The target is an SseB protein N-terminal domain-containing protein from Planctomycetota, and the sequence used here may be just one domain of it. The binding site spans several strands, the helices beside them and nearby loops, mixing hydrophobic side chains with charged ones, notably arginines.

Target sequence: MTDIDQPEDSDVNTSADSVPEPADVRTELDELAAAVRVKASPETLGPLWTATMNLERWFFPGVGAFPNLRPFSGLIDEEPYVMAFTVRARAERYAHTQNLVPEGSKPAIMSFPVVEAAKLCTRQHERGARWVVFDDGWAGWRFPLQQLAAIVNKYHVPS

The starting design is a minibinder of 86 residues: MRRRVIRLRFYFADDDDIPSRFSVTFWLGDDEYLIDVVVDRDGGRRASAVVRRRGRPPPPPPARVRVDDDEIEIAFPVDVDDDDDD

Modelled complex:
Amino acid sequence: MTDIDQPEDSDVNTSADSVPEPADVRTELDELAAAVRVKASPETLGPLWTATMNLERWFFPGVGAFPNLRPFSGLIDEEPYVMAFTVRARAERYAHTQNLVPEGSKPAIMSFPVVEAAKLCTRQHERGARWVVFDDGWAGWRFPLQQLAAIVNKYHVPS
Amino acid sequence: MRRRVIRLRFYFADDDDIPSRFSVTFWLGDDEYLIDVVVDRDGGRRASAVVRRRGRPPPPPPARVRVDDDEIEIAFPVDVDDDDDD
């Protein structure tokens, strides 16, 4: 979502009728993350950080009993981290593989503009989480929650 | 065909965590819904929502949005086919 609802952008938006991006289609972010895995350096990290912080939104599985939902931002006892996704279909697949929804049900997915999403993630650091992990199950990359607000401030360009 | 009101509730850790905007996608039967929510946090905590459905051009339904401490509730009408009234 943009930070301002502009009529011109809203007038051309038919996103409710568009086909969602598939979970298994490789994205530019997957390629950037793979480059970091080959060699972590400012030349590989910068583009990955920039692309992540300039997405329109981050996606999270909605958890709880429908119709009472909250974003999934809890801790896993052995690995205290937050799970975020760059593609809605990946959040849906994660909800199924982690048994967050009953078998046969379709998950609810919440999404937030990057600045709002980062605030939610940073709150989890106060509750003991150390990392936010993006697209676990695909290329996978992470940010230290202690530094997340500073990273967003440095790389996010307000639209 | 009969009409039904769907009430969604979203819980955040406290009222400081209520976002200024967010979106939810979910399914009712075979229909996928998208809700876009905007919250005005500066005044009386007013909020609005736009409800859409994939593949159906609904009129904008009157969605009621209530913000209360750490909760946001969205109520909107849907039409339910009589054949699916289980």

Its first strand pairs with the target backbone at P67 and L69, and its second at I109 and S111. All structures and binding changes described here are a computational model's predictions, not measurements. Each design modifies the running best, initially the starting design, and is compared with it.

Problem. Binder L8, on the first strand, rests against target F66 and P67, while V38, on the third, makes no lasting contact. What do L8N and V38N do together?

Solution. The design ranks lower. N8 only grazes F66 and N38 stays clear of the target, although binder I6 now reaches F66 and A13 reaches target R127. A polar amide may suit this hydrophobic patch poorly, or V38N may disturb the binder's own fold.

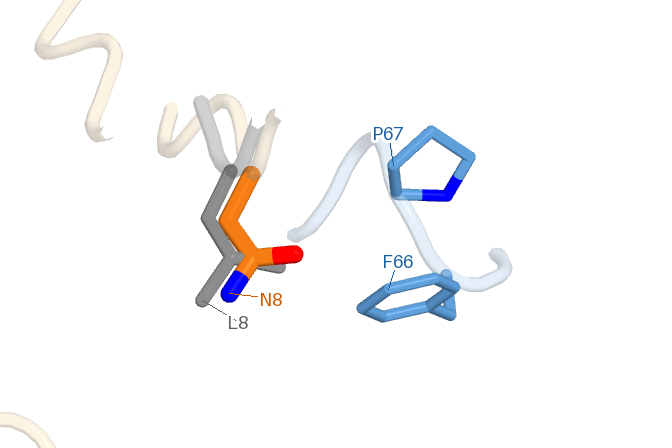
L8N beside target F66 and P67, with the old side chain gray, the new one orange and target residues blue. Dashes in these pictures mark polar contacts in a single prediction; some don't hold up in repeat predictions, and the text doesn't count them.

Problem. Binder E32, on the third strand, forms a salt bridge with target R88 but lies near the similarly charged E92. How does E32M fare alongside L8F, at the F66 and P67 contact?

Solution. This pair is expected to reduce affinity. F8 adds target L69 to its contacts, but M32 meets R88 without a complementary charge, and binder F12 loses target F112. The bulkier ring may unsettle neighboring packing, though the changes cannot be separated.

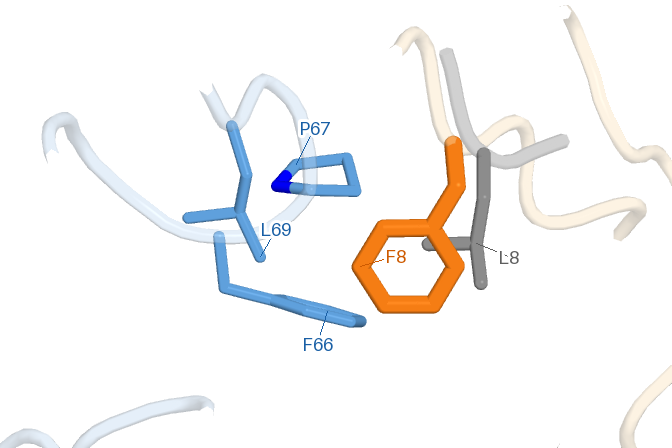
L8F with target F66, P67 and L69.

Problem. Binder F26, on the second strand, lies against target F66 and A108, and loop residue D15 has no stable partner. What follows from D15P with F26L?

Solution. The design ranks higher and becomes the running best, carrying both changes forward. L26 keeps only A108, and P15 remains off the target. Contacts do not explain the gain; proline may stiffen the loop, or leucine may fit more comfortably.

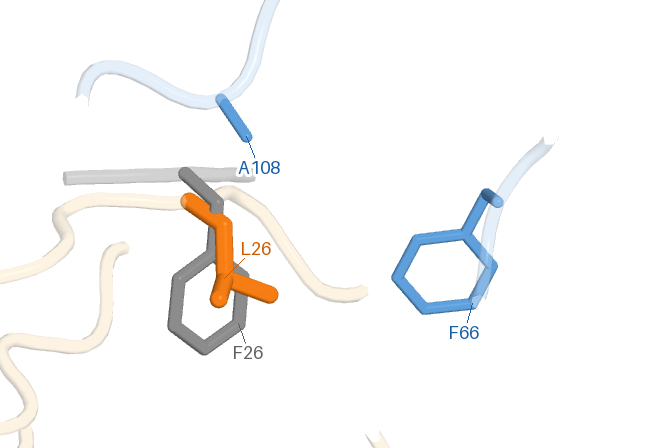
F26L with target F66 and A108.

Problem. Binder D16, in that same loop, just brushes target R123. What is the effect of D16L alone?

Solution. It ranks far lower, and the model cannot place the binder with confidence. Such a faint original contact does not account for so large a drop.

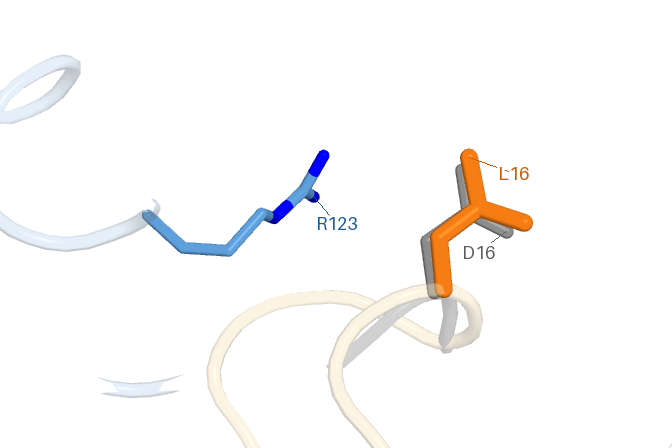
D16L near target R123, with the variant laid onto the earlier design's pose.

Problem. Binder loop residue D17 lies against target R123 and forms salt bridges with R123 and R127. What happens when D17N accompanies L8M, at the F66 and P67 contact?

Solution. A large reduction in affinity is expected. The binder shifts, M8 keeps only F66, and N17 still touches R123 but forms no salt bridge. Asparagine has aspartate's shape without its charge, so lost attraction to the arginines is a plausible cause, though L8M may contribute.

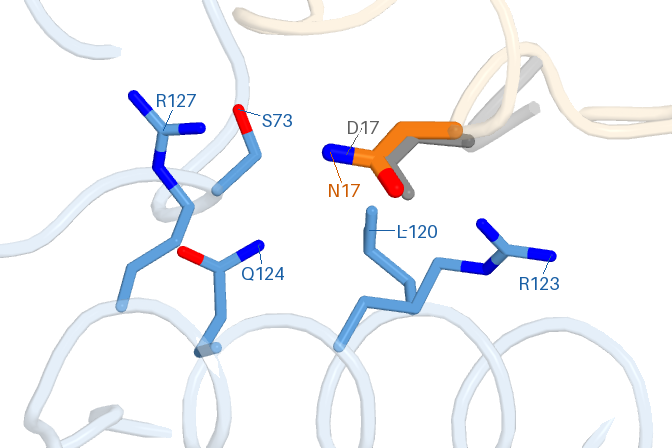
D17N with target S73, L120, R123, Q124 and R127.

Problem. Binder P19, in the loop, sits against target F112 and E116. R21, on the second strand, touches target P113 and lies near the positive R57. How do P19R and R21W fare?

Solution. The design ranks far lower. R19 gains a salt bridge with E116 but leaves F112, and W21 finds no lasting contact. As the binder shifts, D17 loses its bridge to target R127 and T25 its hydrogen bond to target R88. The new charge pair apparently cannot repay these losses.

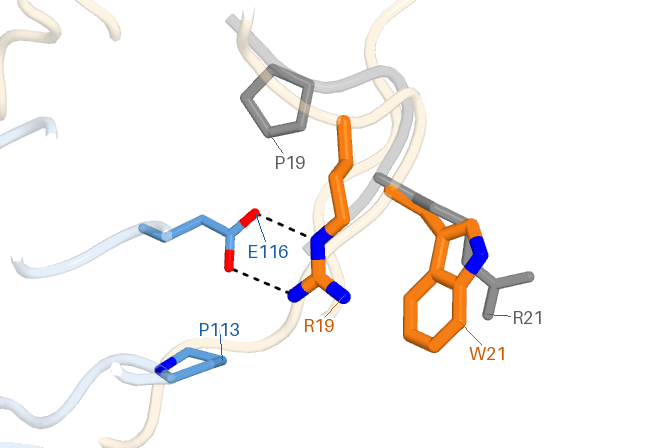
P19R and R21W with target P113 and E116, the old binder laid onto the new pose.

Problem. Binder F12, just past the first strand, nestles among target P71, F112 and L120. What does F12T do?

Solution. This single change is expected to reduce affinity sharply, and no reliable binding pose emerges. Threonine is probably too short and polar to fill the hydrophobic space that the ring occupies.

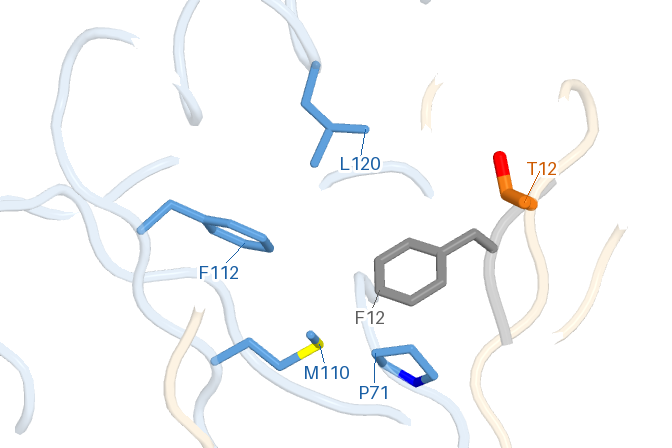
F12T with target P71, M110, F112 and L120.

Problem. Binder Y11, on the first strand, touches and hydrogen-bonds to target N68, while its backbone pairs with L69. What results from Y11E plus E32Y, at the salt bridge with target R88?

Solution. The ranking is about the same, and the running best stays. In a shifted pose, E11 keeps only the backbone pairing, Y32 merely skims R88 and E92, and binder L8 leaves P67. Neither original side chain seems essential, although relief from repulsion by E92 could mask a loss.

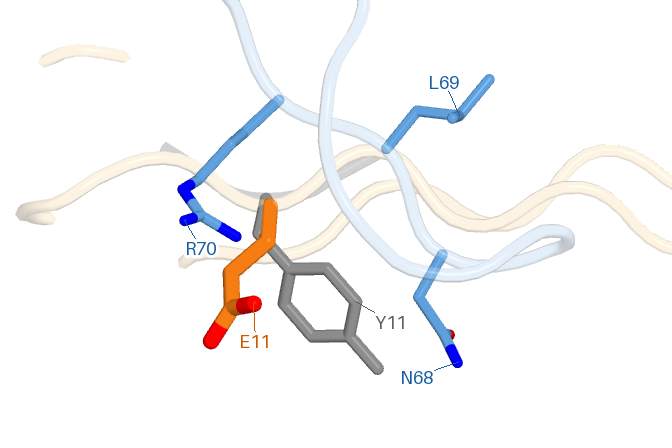
Y11E with target N68, L69 and R70.

Problem. Binder L26 touches target A108, and E32 pairs with target R88 near E92. What comes of L26F with E32D?

Solution. The design ranks lower. The binder shifts, F26 regains target F66, and the shorter D32 still bridges to R88. These contacts offer no clear cause. The result fits a preference for leucine at 26, but both comparisons at that position include a second change.

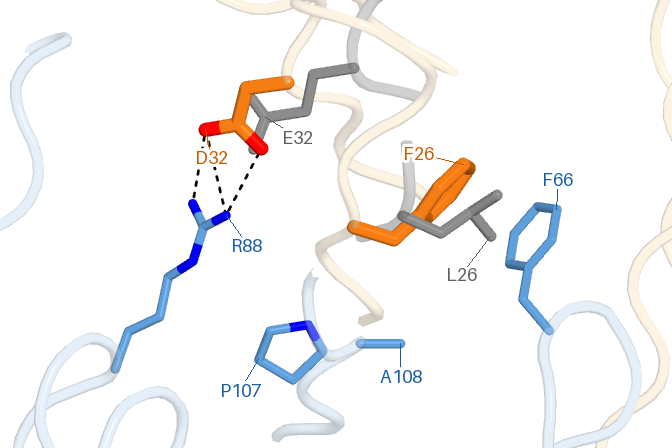
L26F and E32D with target F66, R88, P107 and A108.

Problem. Binder S20, in the loop, hydrogen-bonds to target E116, and L34, on the third strand, lightly touches target S15 and A16. What do S20M and L34R do?

Solution. Expected affinity falls steeply. The binder adopts a different pose, in which neither new side chain holds a contact. Methionine may be too bulky or nonpolar beside E116, or arginine may disrupt the packing around position 34.

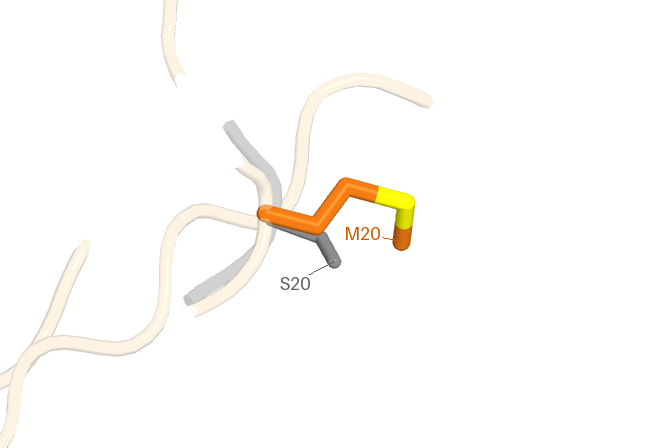
S20M, with the old binder laid onto the new pose and no target residue close enough to draw.

Problem. Binder A13, in the loop, touches target R127. T25, on the second strand, touches and hydrogen-bonds to target R88 while pairing with the I109 backbone. How do A13Q and T25D fare?

Solution. They are expected to enhance affinity, and both enter the running best. With a shift in pose, Q13 hydrogen-bonds to target Q124 and R127, and D25 forms a salt bridge with R88 while keeping the strand pairing. Binder E32 also escapes the charge of target E92. A longer polar reach and a complementary charge could each help.

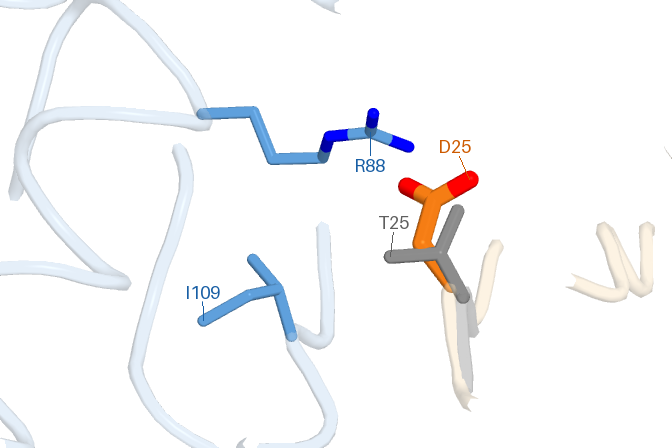
T25D with target R88 and I109.

Problem. Binder Q13 now hydrogen-bonds to target Q124 and R127, and P19 rests on F112 and E116. What is the effect of Q13E with P19I?

Solution. The design ranks lower. E13 trades its hydrogen bonds for a salt bridge with R127, and I19 keeps proline's partners. Binder Y11, F12 and I18 gain packing, but D17 loses target R123, salt bridge included. Another acid may compete with D17, or removing proline may reshape the loop.

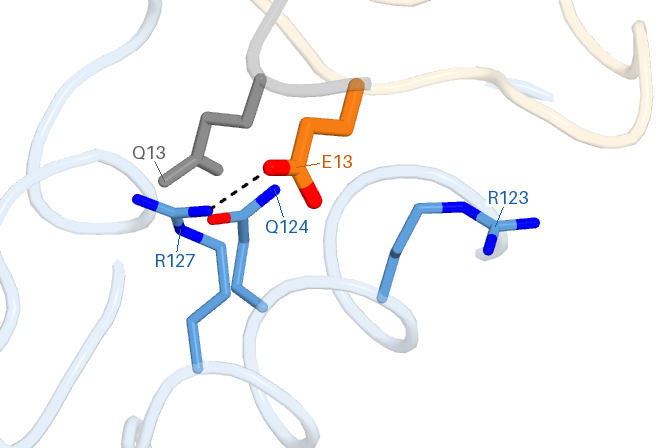
Q13E with target R123, Q124 and R127.

Problem. Binder F22, on the second strand, lies on target M110 and F112, while loop residue R54 sits near the like charge of target R88. What follows from F22K and R54S?

Solution. The pair ranks far lower, leaving the binder's placement uncertain. Putting a charged lysine on a hydrophobic surface is the likely cost, outweighing any relief of repulsion, though R54S is not tested alone.

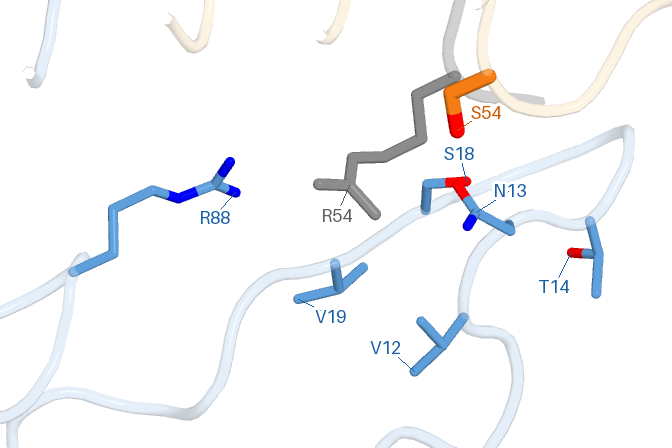
R54S with target V12, N13, T14, S18, V19 and R88, the variant laid onto the earlier design's pose.

Problem. Binder F10, on the first strand, contacts target L69 and M110. What does F10V do?

Solution. Valine ranks higher and is carried into the running best. V10 keeps M110, binder V24 takes over L69, and L8 leaves target F66 and P67. A smaller, branched side chain suits a strand and may let the surfaces settle together better. The contacts made by L8 appear dispensable here.

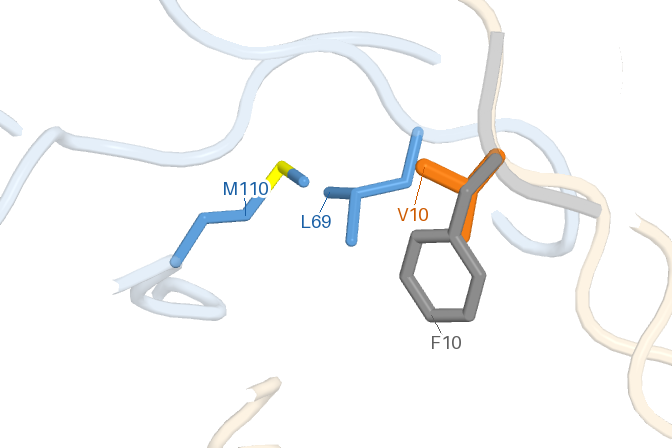
F10V with target L69 and M110.

Problem. Binder F12 still sits among target P71, F112 and L120. How does F12Y fare?

Solution. Expected affinity is essentially unchanged, so F12 stays. Y12 keeps the same partners, while binder Y11 loses its hydrogen bond to target N68. Together with the threonine result, this suggests that the large ring matters and an added hydroxyl is tolerated.

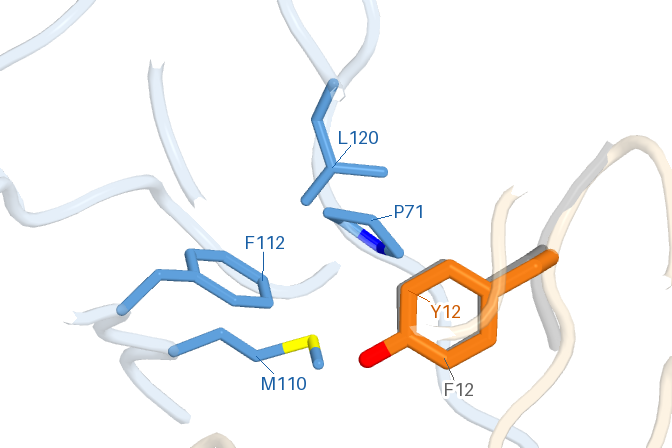
F12Y with target P71, M110, F112 and L120.

Problem. Binder D16 grazes target R123, and S20 hydrogen-bonds to target E116 through both backbone and side chain. What do D16L and S20D do together?

Solution. The design ranks about level and is not adopted. L16 still grazes R123, and D20 keeps the backbone bond and touches E116 despite their like charges. The earlier drop with D16L therefore seems to depend on context.

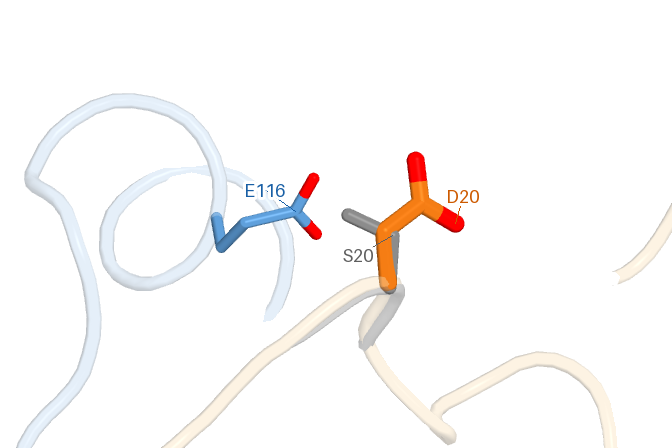
S20D with target E116.

Problem. Binder loop residue D42 has no persistent target contact. What happens when D42A accompanies S20D, at the hydrogen bonds to target E116?

Solution. The ranking hardly moves, and neither change is kept. A42 stays off the target, and D20 again preserves the backbone bond beside E116. Serine's hydroxyl appears replaceable, at least by another small polar group.

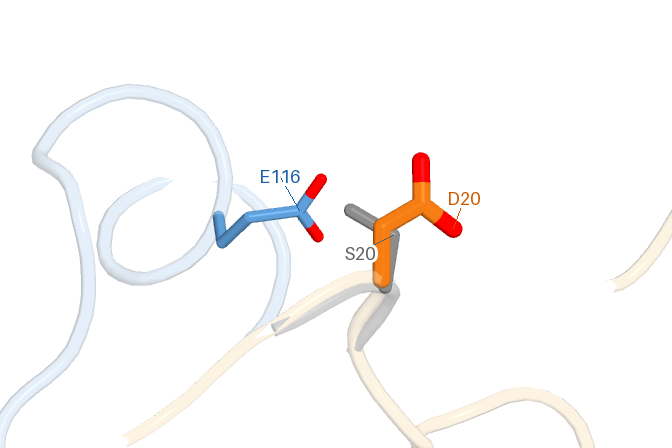
S20D with target E116, in the design that also carries D42A.

The overall best design carries F10V, A13Q, D15P, T25D and F26L. It ranks far higher than the start, and its predicted interface is confident.

Final sequence: MRRRVIRLRVYFQDPDDIPSRFSVDLWLGDDEYLIDVVVDRDGGRRASAVVRRRGRPPPPPPARVRVDDDEIEIAFPVDVDDDDDD

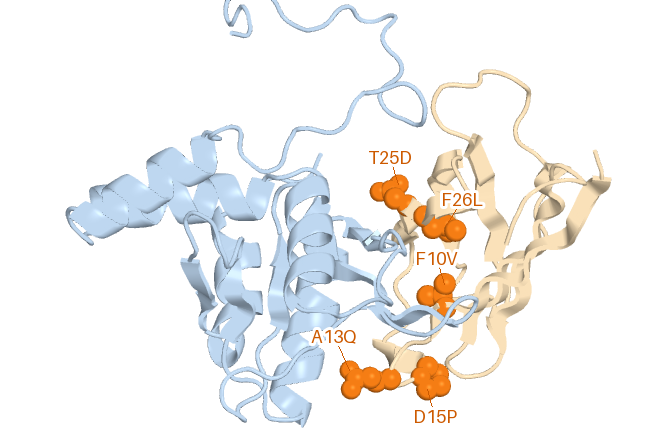
The final complex, with the target pale blue, the binder pale orange and the side chains that differ from the start as orange spheres.

The predictions favor a binder that pairs its backbone with both target strands, using positions 9 and 11 against P67 and L69, and 23 and 25 against S111 and I109. Between them, hydrophobic side chains should fit without crowding. An aromatic ring at binder 12 covers target P71, F112 and L120, F22 covers M110 and F112, and valine outranks phenylalanine at 10. Leucine at 26 and proline at 19 are also favored, on evidence from paired changes.

Around that core, again judging from paired changes, the predictions favor aspartate at binder 17 for target R123 and R127, aspartate at 25 for R88, glutamine at 13 for Q124 and R127, and a small polar residue at 20 beside E116. The side chains at 11 and 32 appear more flexible in what they accept. The changes to avoid are shrinking 12 to a polar residue and, less certainly, charging 22, neutralizing 17 or replacing proline at 19. An added salt bridge or extra packing does not reliably raise predicted affinity when existing contacts are lost along the way.